A lone tryptophan on a strand stood out in a site otherwise built from loops, on the PLAT domain of the polyunsaturated fatty acid lipoxygenase ALOX15 from Pongo abelii. The binder was an antibody Fv with a heavy chain (HC) and a light chain (LC), each numbered sequentially rather than by an antibody scheme.

Target sequence: GLYRIRVSTGASLYAGSNNQVQLWLVGQHGEAALGTRLWPARGKETELKVEVPEYLGPLLFVKLRKRHLLTDDAWFCNWISVQGPGAGDEVRFPCYRWVEGNGVLSLPEGTGR

Starting design: VH: QVQLQESGPGLVKPSETLSLTCTVSGFTESKYFDHWVRQAPGKGLEWLGVIDSKGKPSYNTPFTSRLTISVDTSKNQFSLKLSSVTAADTAVYYCARVNPVKSEHWGQGTLVTVSS VL: EIVLTQSPDFQSVTPKEKVTITCRASQSVDGNLHWYQQKPDQSPKLLIKHANILDSGIPSRFSGSGSGTDFTLTINSLEAEDAATYYCQQTATTLVTFGQGTKLEIK

Computed backbone of the complex, before any changes:
Amino acid sequence: GLYRIRVSTGASLYAGSNNQVQLWLVGQHGEAALGTRLWPARGKETELKVEVPEYLGPLLFVKLRKRHLLTDDAWFCNWISVQGPGAGDEVRFPCYRWVEGNGVLSLPEGTGR
Amino acid sequence: QVQLQESGPGLVKPSETLSLTCTVSGFTESKYFDHWVRQAPGKGLEWLGVIDSKGKPSYNTPFTSRLTISVDTSKNQFSLKLSSVTAADTAVYYCARVNPVKSEHWGQGTLVTVSS
Amino acid sequence: EIVLTQSPDFQSVTPKEKVTITCRASQSVDGNLHWYQQKPDQSPKLLIKHANILDSGIPSRFSGSGSGTDFTLTINSLEAEDAATYYCQQTATTLVTFGQGTKLEIK
């Protein structure tokens, strides 16, 4: 189905990144790497609409990886939200920290966990 | 070793344009923000503006009509032009280059006097 | 525009004592608050970035705390070389501002 994903970058002067960000959706029944890449811009919500053919079930985590080509360009990520197919409920995954390096970061759901 | 050096005329006549260049050496990082800050004699620090490594500027509100900040990446320089100056623009002008997670470097400052 | 108000404007302090300088923002800057030291005839020097991170090479007697609107710079055991003017700076938006400064002198 079609997922609508919003990535919120901090509004502060330095918050954005020129590095590429890759996302994964992790549900109870599966995990999907999203084919779309994004470059997070200061003070923006970047929206992605991505077709995910797998059935994932209720989402548990979002994974992200920021990759630098030349220089580690730190990114301040507020949150990522995901709305599943059929205009279902929007699930928010809080971050609220500087994302540095090339490692994978897992963001659990923020609704009571 | 990173060095920043301000250069330009130390004396500017009223109504003319103040023009300064900051030359950067030894800097190898690709993410940075270039700031201009001034300090009138005996006064505090006043932020003038910033330009990112992609050339997008942001200016302090009182200066939006008079101030231009630009970059010349081929010469590793960034510049300030302040038009229609008055004696109130007399100050020490500093340039600074900031990578917000790694480093911050300032020039030594250059005094610019606006006088007939 | 986000106004930063420092307190006090001026303080004369005995060496080895604890000094506290405050900075209040007119609206939330989250953690986007930085502290600078400026000695006479010198350029500003970054001390504390992002409210509480000590910049490289800065002595551990300096520390920062706070978030949102109320921030504090602390010097735990003041040394003679710490006589300077201290500024807070916010970068919460693309319109950067400095506080008015706090001048410290040693008795």

Every structure here was predicted, and every verdict on binding was computed from those structures rather than measured. Each variant was made from the working design, the best up to that point, and compared with it.

## Variant 1: HC K31N and LC V96W

In this model, HC K31N with LC V96W appeared to leave the binder worse at binding the target. The first edit removed a positive charge from CDR-H1, and the second put a bulky indole in place of a small branched side chain in CDR-L3. Neither the starting design nor the variant could be placed reliably on the target, so contacts could not explain the decline or assign it to either edit. The starting design remained the working design.

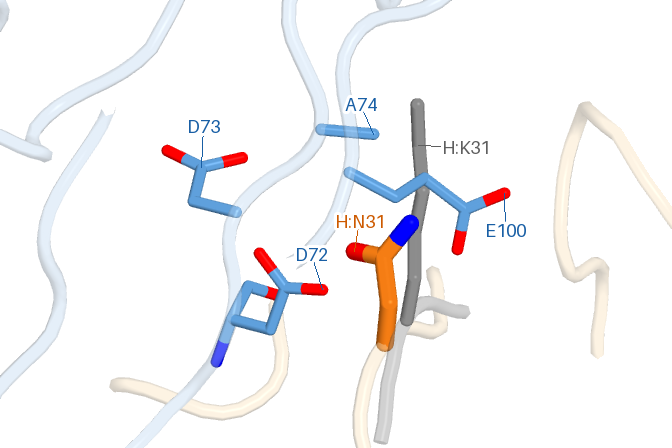
HC K31N with target Asp72, Asp73, Ala74 and Glu100, the old binder laid onto the new pose, showing the old side chain in gray, the new one in orange and target residues in blue. Only one of the repeated predictions is pictured each time, with dashes for its possible hydrogen bonds; the text counts only contacts that most of the models share.

## Variant 2: HC F33Y and LC A92G

Carrying HC F33Y and LC A92G, the binder was predicted to bind about as well as the working design. The edits added a hydroxyl to an aromatic ring in CDR-H1 and took a methyl group from CDR-L3. The binding mode stayed uncertain, so the tie said little about what either position preferred. Neither edit was kept.

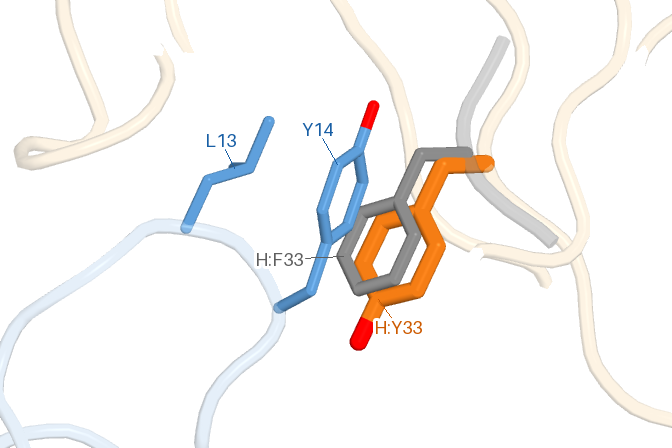
HC F33Y, shown with target Leu13 and Tyr14.

## Variant 3: HC K56N and HC V101M

As far as predicted binding went, HC K56N with HC V101M was highly beneficial. The Fv now settled into a credible position on the target. HC Met101 in CDR-H3 lay against target Ala74, Trp98 and Glu100, while HC Asn56 in CDR-H2 made no consistent contact.

Methionine is longer and more flexible than valine, and it plausibly reached a nonpolar surface around the target tryptophan that valine could not. Removing HC Lys56 might also have helped, and the paired change did not separate the two effects. Both edits entered the working design.

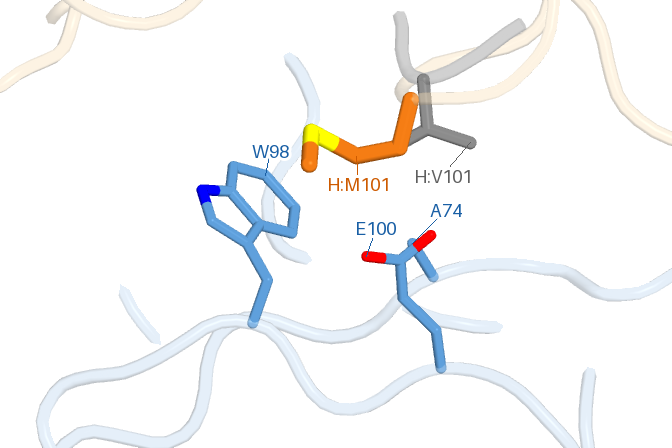
HC V101M, shown with target Ala74, Trp98 and Glu100.

## Variant 4: HC F33P

In the model, HC F33P seemed to leave binding no better or worse. The phenylalanine in CDR-H1 had rested against target Leu13 and Tyr14, whereas proline reached only Tyr14.

The rest of the loop shifted its hold. HC Lys31 lost its hydrogen bond to the target Gly16 backbone, along with its packing and salt bridge with target Asp73. In exchange, HC Glu29 met target Leu70 and hydrogen-bonded to the backbone of target Thr71, and HC Tyr32 also formed a hydrogen bond to Thr71. These gains may have offset the losses. HC Phe33 was retained.

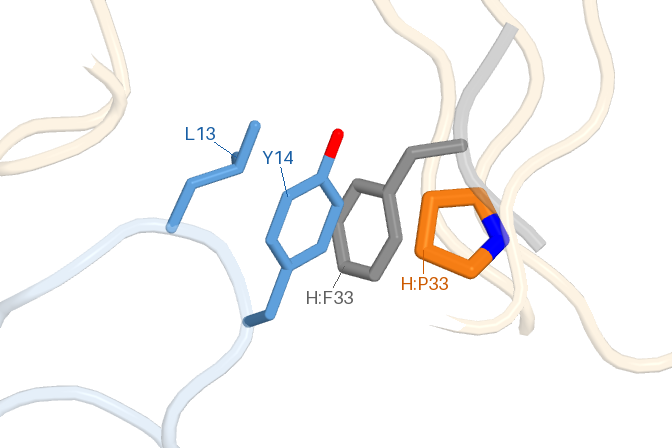
HC F33P, shown with target Leu13 and Tyr14.

## Variant 5: HC D52E

With HC D52E, the Fv was predicted to be a slightly stronger binder than the working design. The aspartate in CDR-H2 had had no stable partner on the target, but glutamate, carrying the same charge one methylene farther out, formed a salt bridge with target Arg42. Hydrogen bonds from HC Lys31 to the target Gly16 backbone and from HC Lys54 to target Asn18 were lost, which may have kept the gain small. The edit was carried forward.

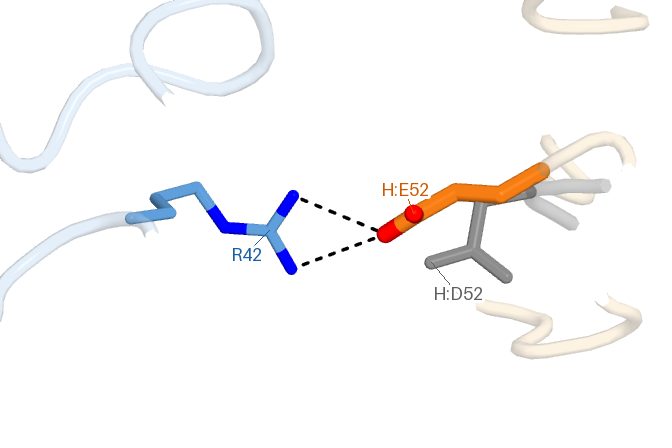
HC D52E, shown with target Arg42.

## Variant 6: LC T94Y

For modelled binding to the target, LC T94Y was detrimental. The threonine in CDR-L3 had sat against target Leu13. Tyrosine gave up that contact to lie along target Arg42 and hydrogen-bond to it. The exchange was apparently a poor one, perhaps because a large ring fitted awkwardly beside an arginine already paired with HC Glu52. The edit was dropped.

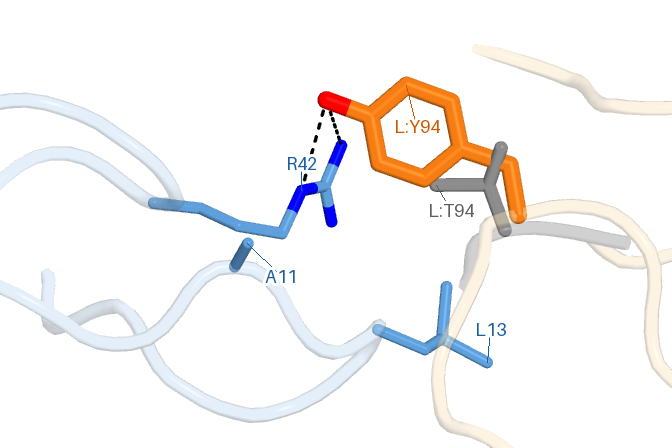
LC T94Y, shown with target Ala11, Leu13 and Arg42.

## Variant 7: HC K31L and HC V98E

In this model, HC K31L with HC V98E appeared to make the binder far worse at binding the target. HC Lys31 had lain against target Asp73 in a salt bridge, and HC Val98 in CDR-H3 had pressed on target Tyr14. After the edits, no dependable arrangement of the complex emerged.

Leucine could not supply the lysine's charge, and glutamate put a charge where a nonpolar side chain had met an aromatic ring. Either could have been costly, but their shares were unresolved. Both were discarded.

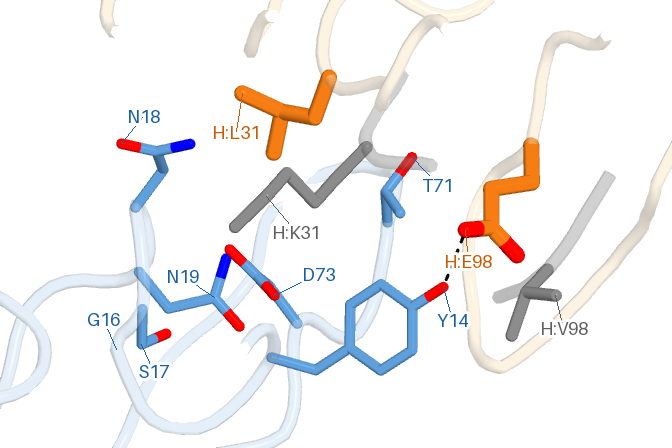
HC K31L and HC V98E, shown with target Tyr14, Gly16, Ser17, Asn18, Asn19, Thr71 and Asp73.

## Variant 8: LC A92G

Carrying LC A92G alone, the binder was computed to be essentially no different from the working design. The alanine in CDR-L3 had only grazed target Ala11, Ser12 and Leu13, and glycine still brushed Ala11 and Ser12. The methyl group therefore seemed to contribute little. The working design kept its alanine.

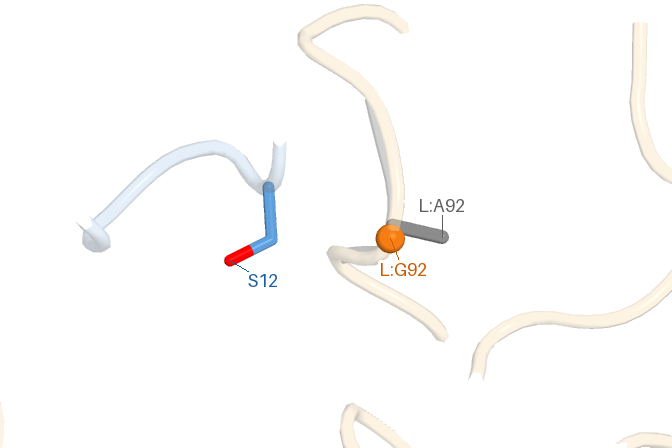
LC A92G, shown with target Ser12.

## Variant 9: LC T94D

As far as predicted binding went, LC T94D was beneficial. Where threonine had leaned on target Leu13, aspartate made only glancing contact with target Leu13 and Arg42. Elsewhere, HC Lys31 regained its hydrogen bond to the target Gly16 backbone, and HC Lys102 in CDR-H3 closed against target Asp73. HC Glu29 lost a hydrogen bond to target Thr71, and HC Glu52 lost its salt bridge with Arg42.

A small acidic side chain may have suited the positive surroundings of that arginine even without a direct salt bridge, though the contacts alone did not clearly account for the gain. The edit joined the working design.

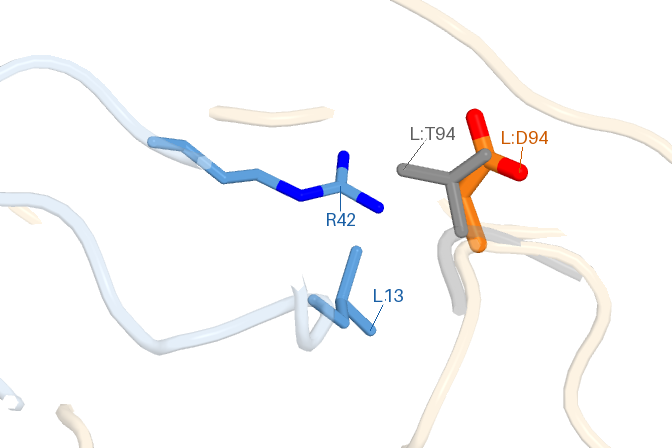
LC T94D, shown with target Leu13 and Arg42.

## Variant 10: HC K31Y and LC T91V

In the model, HC K31Y with LC T91V seemed to leave binding far worse. The tyrosine kept the hydrogen bond to the target Gly16 backbone and lay against target Asn18 and Asp73, but the salt bridge to Asp73 was gone. LC Val91 in CDR-L3 preserved the threonine's contacts, sharing a main-chain hydrogen bond with target Leu13 and nestling against Leu13 and Tyr14.

CDR-H3 also loosened. HC Met101 came away from target Trp98, and HC Lys102 lost its salt bridge with target Asp72 and its contact with Asp73. A new hydrogen bond from HC Glu29 to target Thr71 and packing of LC Asn32 against target Ser12 did not compensate. Losing a positive charge beside the acidic loop was a plausible cause, but the LC edit could not be cleared. Neither was kept.

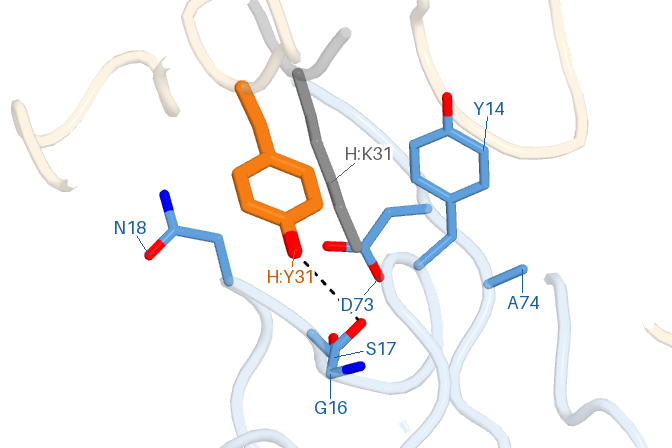
HC K31Y, shown with target Tyr14, Gly16, Ser17, Asn18, Asp73 and Ala74.

## Variant 11: HC N99Y

With HC N99Y, the Fv was expected to be a weaker binder than the working design. Neither side chain at this CDR-H3 position engaged the target consistently, so the effect was probably indirect, with the larger ring disturbing nearby loops. HC Lys102 traded its salt bridge with target Asp72 for a hydrogen bond to that residue's backbone. HC Glu29 slipped off target Thr71 and HC Lys31 lost its bond to target Gly16, although LC Asn32 gained packing against target Ser12. HC Asn99 stayed.

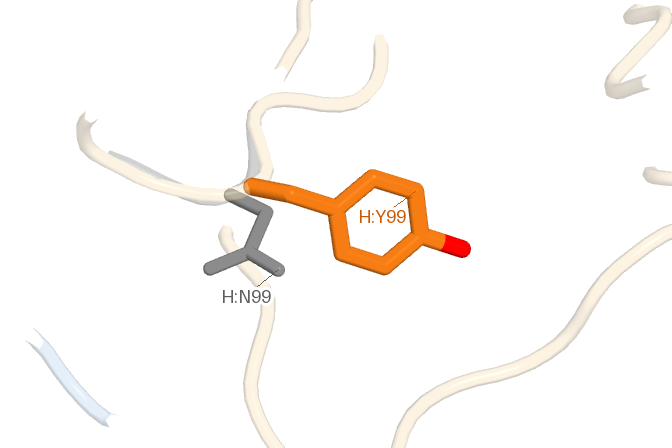
HC N99Y, with no target residue near enough to be drawn.

## Variant 12: HC M101L

For computed binding to the target, HC M101L was neutral. Leucine covered target Ala74 and Trp98 as methionine had, and also reached Glu100, suggesting that another aliphatic side chain of similar size could serve here.

In CDR-H1, HC Ser30 met target Leu70 and hydrogen-bonded to the Thr71 backbone, while HC Glu29 left Thr71. HC Lys31 lost its salt bridge with target Asp73 but gained a hydrogen bond to the target Tyr14 backbone, so that bridge seemed dispensable when other contacts formed. HC Met101 was retained.

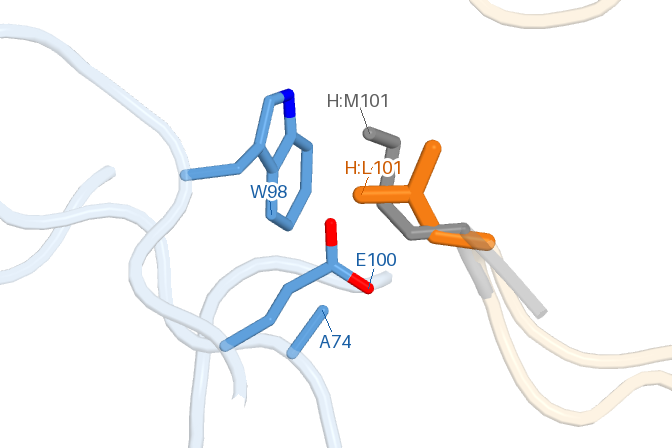
HC M101L, shown with target Ala74, Trp98 and Glu100.

## Variant 13: HC M101F

In this model, HC M101F appeared to leave the binder worse at binding the target. Phenylalanine still touched target Ala74 and Trp98, but the adjacent HC Lys102 lost its salt bridge with target Asp72 and its packing against Asp73. HC Glu29 exchanged packing for a hydrogen bond at target Thr71. The rigid ring may have fitted only by displacing the neighbouring lysine from the acidic loop. The edit was set aside.

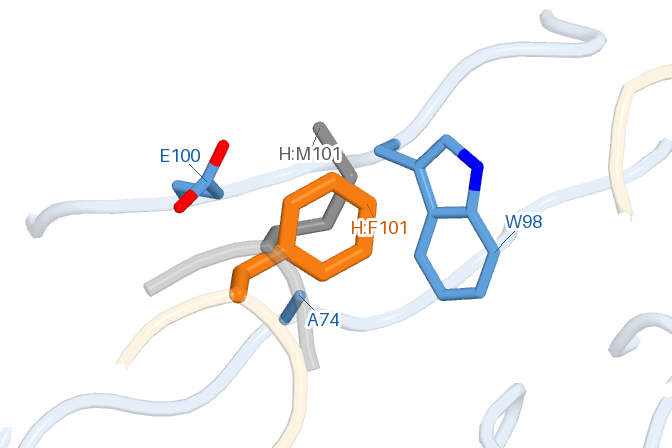
HC M101F, shown with target Ala74, Trp98 and Glu100.

## Variant 14: HC M101W and LC T93E

Carrying HC M101W and LC T93E, the binder was predicted to be far weaker than the working design. HC Met101 had rested on target Ala74 and Trp98, and LC Thr93 in CDR-L3 had skimmed target Leu13 and Arg42. The variant could no longer be positioned with any confidence. An oversized ring at HC 101 would fit the decline seen with phenylalanine, but the added LC charge was never tested alone. Both edits were rejected.

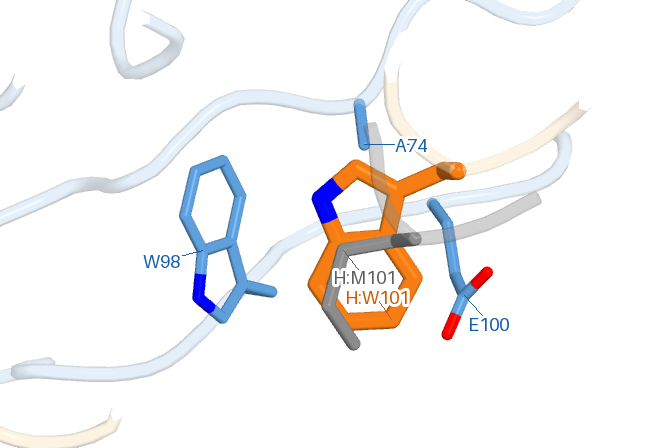
HC M101W, shown with target Ala74, Trp98 and Glu100.

## Variant 15: LC D94L

As far as predicted binding went, LC D94L was slightly detrimental. Leucine made fuller contact with target Leu13 and Arg42 than aspartate had. The salt bridge from HC Glu52 to Arg42 returned, as did the hydrogen bond from HC Glu29 to target Thr71. However, HC Lys31 lost its bond to the target Gly16 backbone, and HC Lys102 let go of target Asp72 and Asp73. Closer packing on the LC side may have come at the expense of the acidic loop. LC Asp94 was kept.

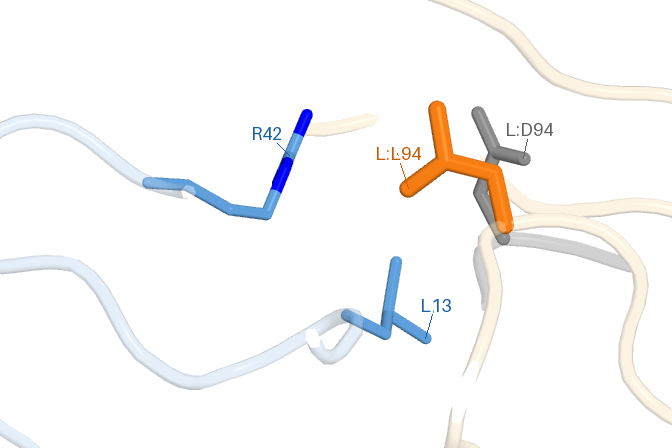
LC D94L, shown with target Leu13 and Arg42.

## The final design

The best design overall was variant 9, carrying HC D52E, HC K56N, HC V101M and LC T94D. It was predicted to bind far better than the start, with moderate confidence in the modelled interface.

Final design: VH: QVQLQESGPGLVKPSETLSLTCTVSGFTESKYFDHWVRQAPGKGLEWLGVIESKGNPSYNTPFTSRLTISVDTSKNQFSLKLSSVTAADTAVYYCARVNPMKSEHWGQGTLVTVSS VL: EIVLTQSPDFQSVTPKEKVTITCRASQSVDGNLHWYQQKPDQSPKLLIKHANILDSGIPSRFSGSGSGTDFTLTINSLEAEDAATYYCQQTATDLVTFGQGTKLEIK

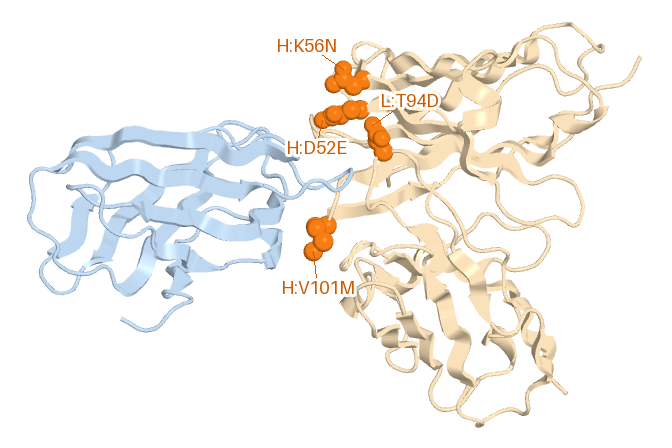
The whole final complex, with the target in pale blue, the binder in pale orange and the side chains that differ from the start as orange spheres.

## What the target wanted from a binder

The predictions favored a close, largely nonpolar fit around target Leu13 and Tyr14. HC Phe33, Val98 and Pro100 and LC Thr91 surrounded the tyrosine, and HC His35 hydrogen-bonded to it. Hydrogen bonds from the LC Thr91 backbone to that of target Leu13, and from LC Asn32 to target Ser12, secured the same loop. Against target Ala74 and Trp98, the models favored a medium-sized, nonaromatic hydrophobic side chain at HC 101, either methionine or leucine.

Around that core, they favored complementary charge. HC Lys31 paired with target Asp73, and HC Lys102 with target Asp72 and Glu100. Near target Arg42, glutamate at HC 52 helped slightly and aspartate at LC 94 helped plainly, although neither formed a salt bridge in the final model.

The predictions tolerated proline at HC 33 and glycine at LC 92, but argued against the aromatic rings tried at HC 99, HC 101 and LC 94. Replacing HC Lys31 or putting a charge at HC 98 also looked risky, though that evidence came only from paired edits. Added contacts generally failed to improve predicted binding when HC Lys102 lost its salt bridge with target Asp72.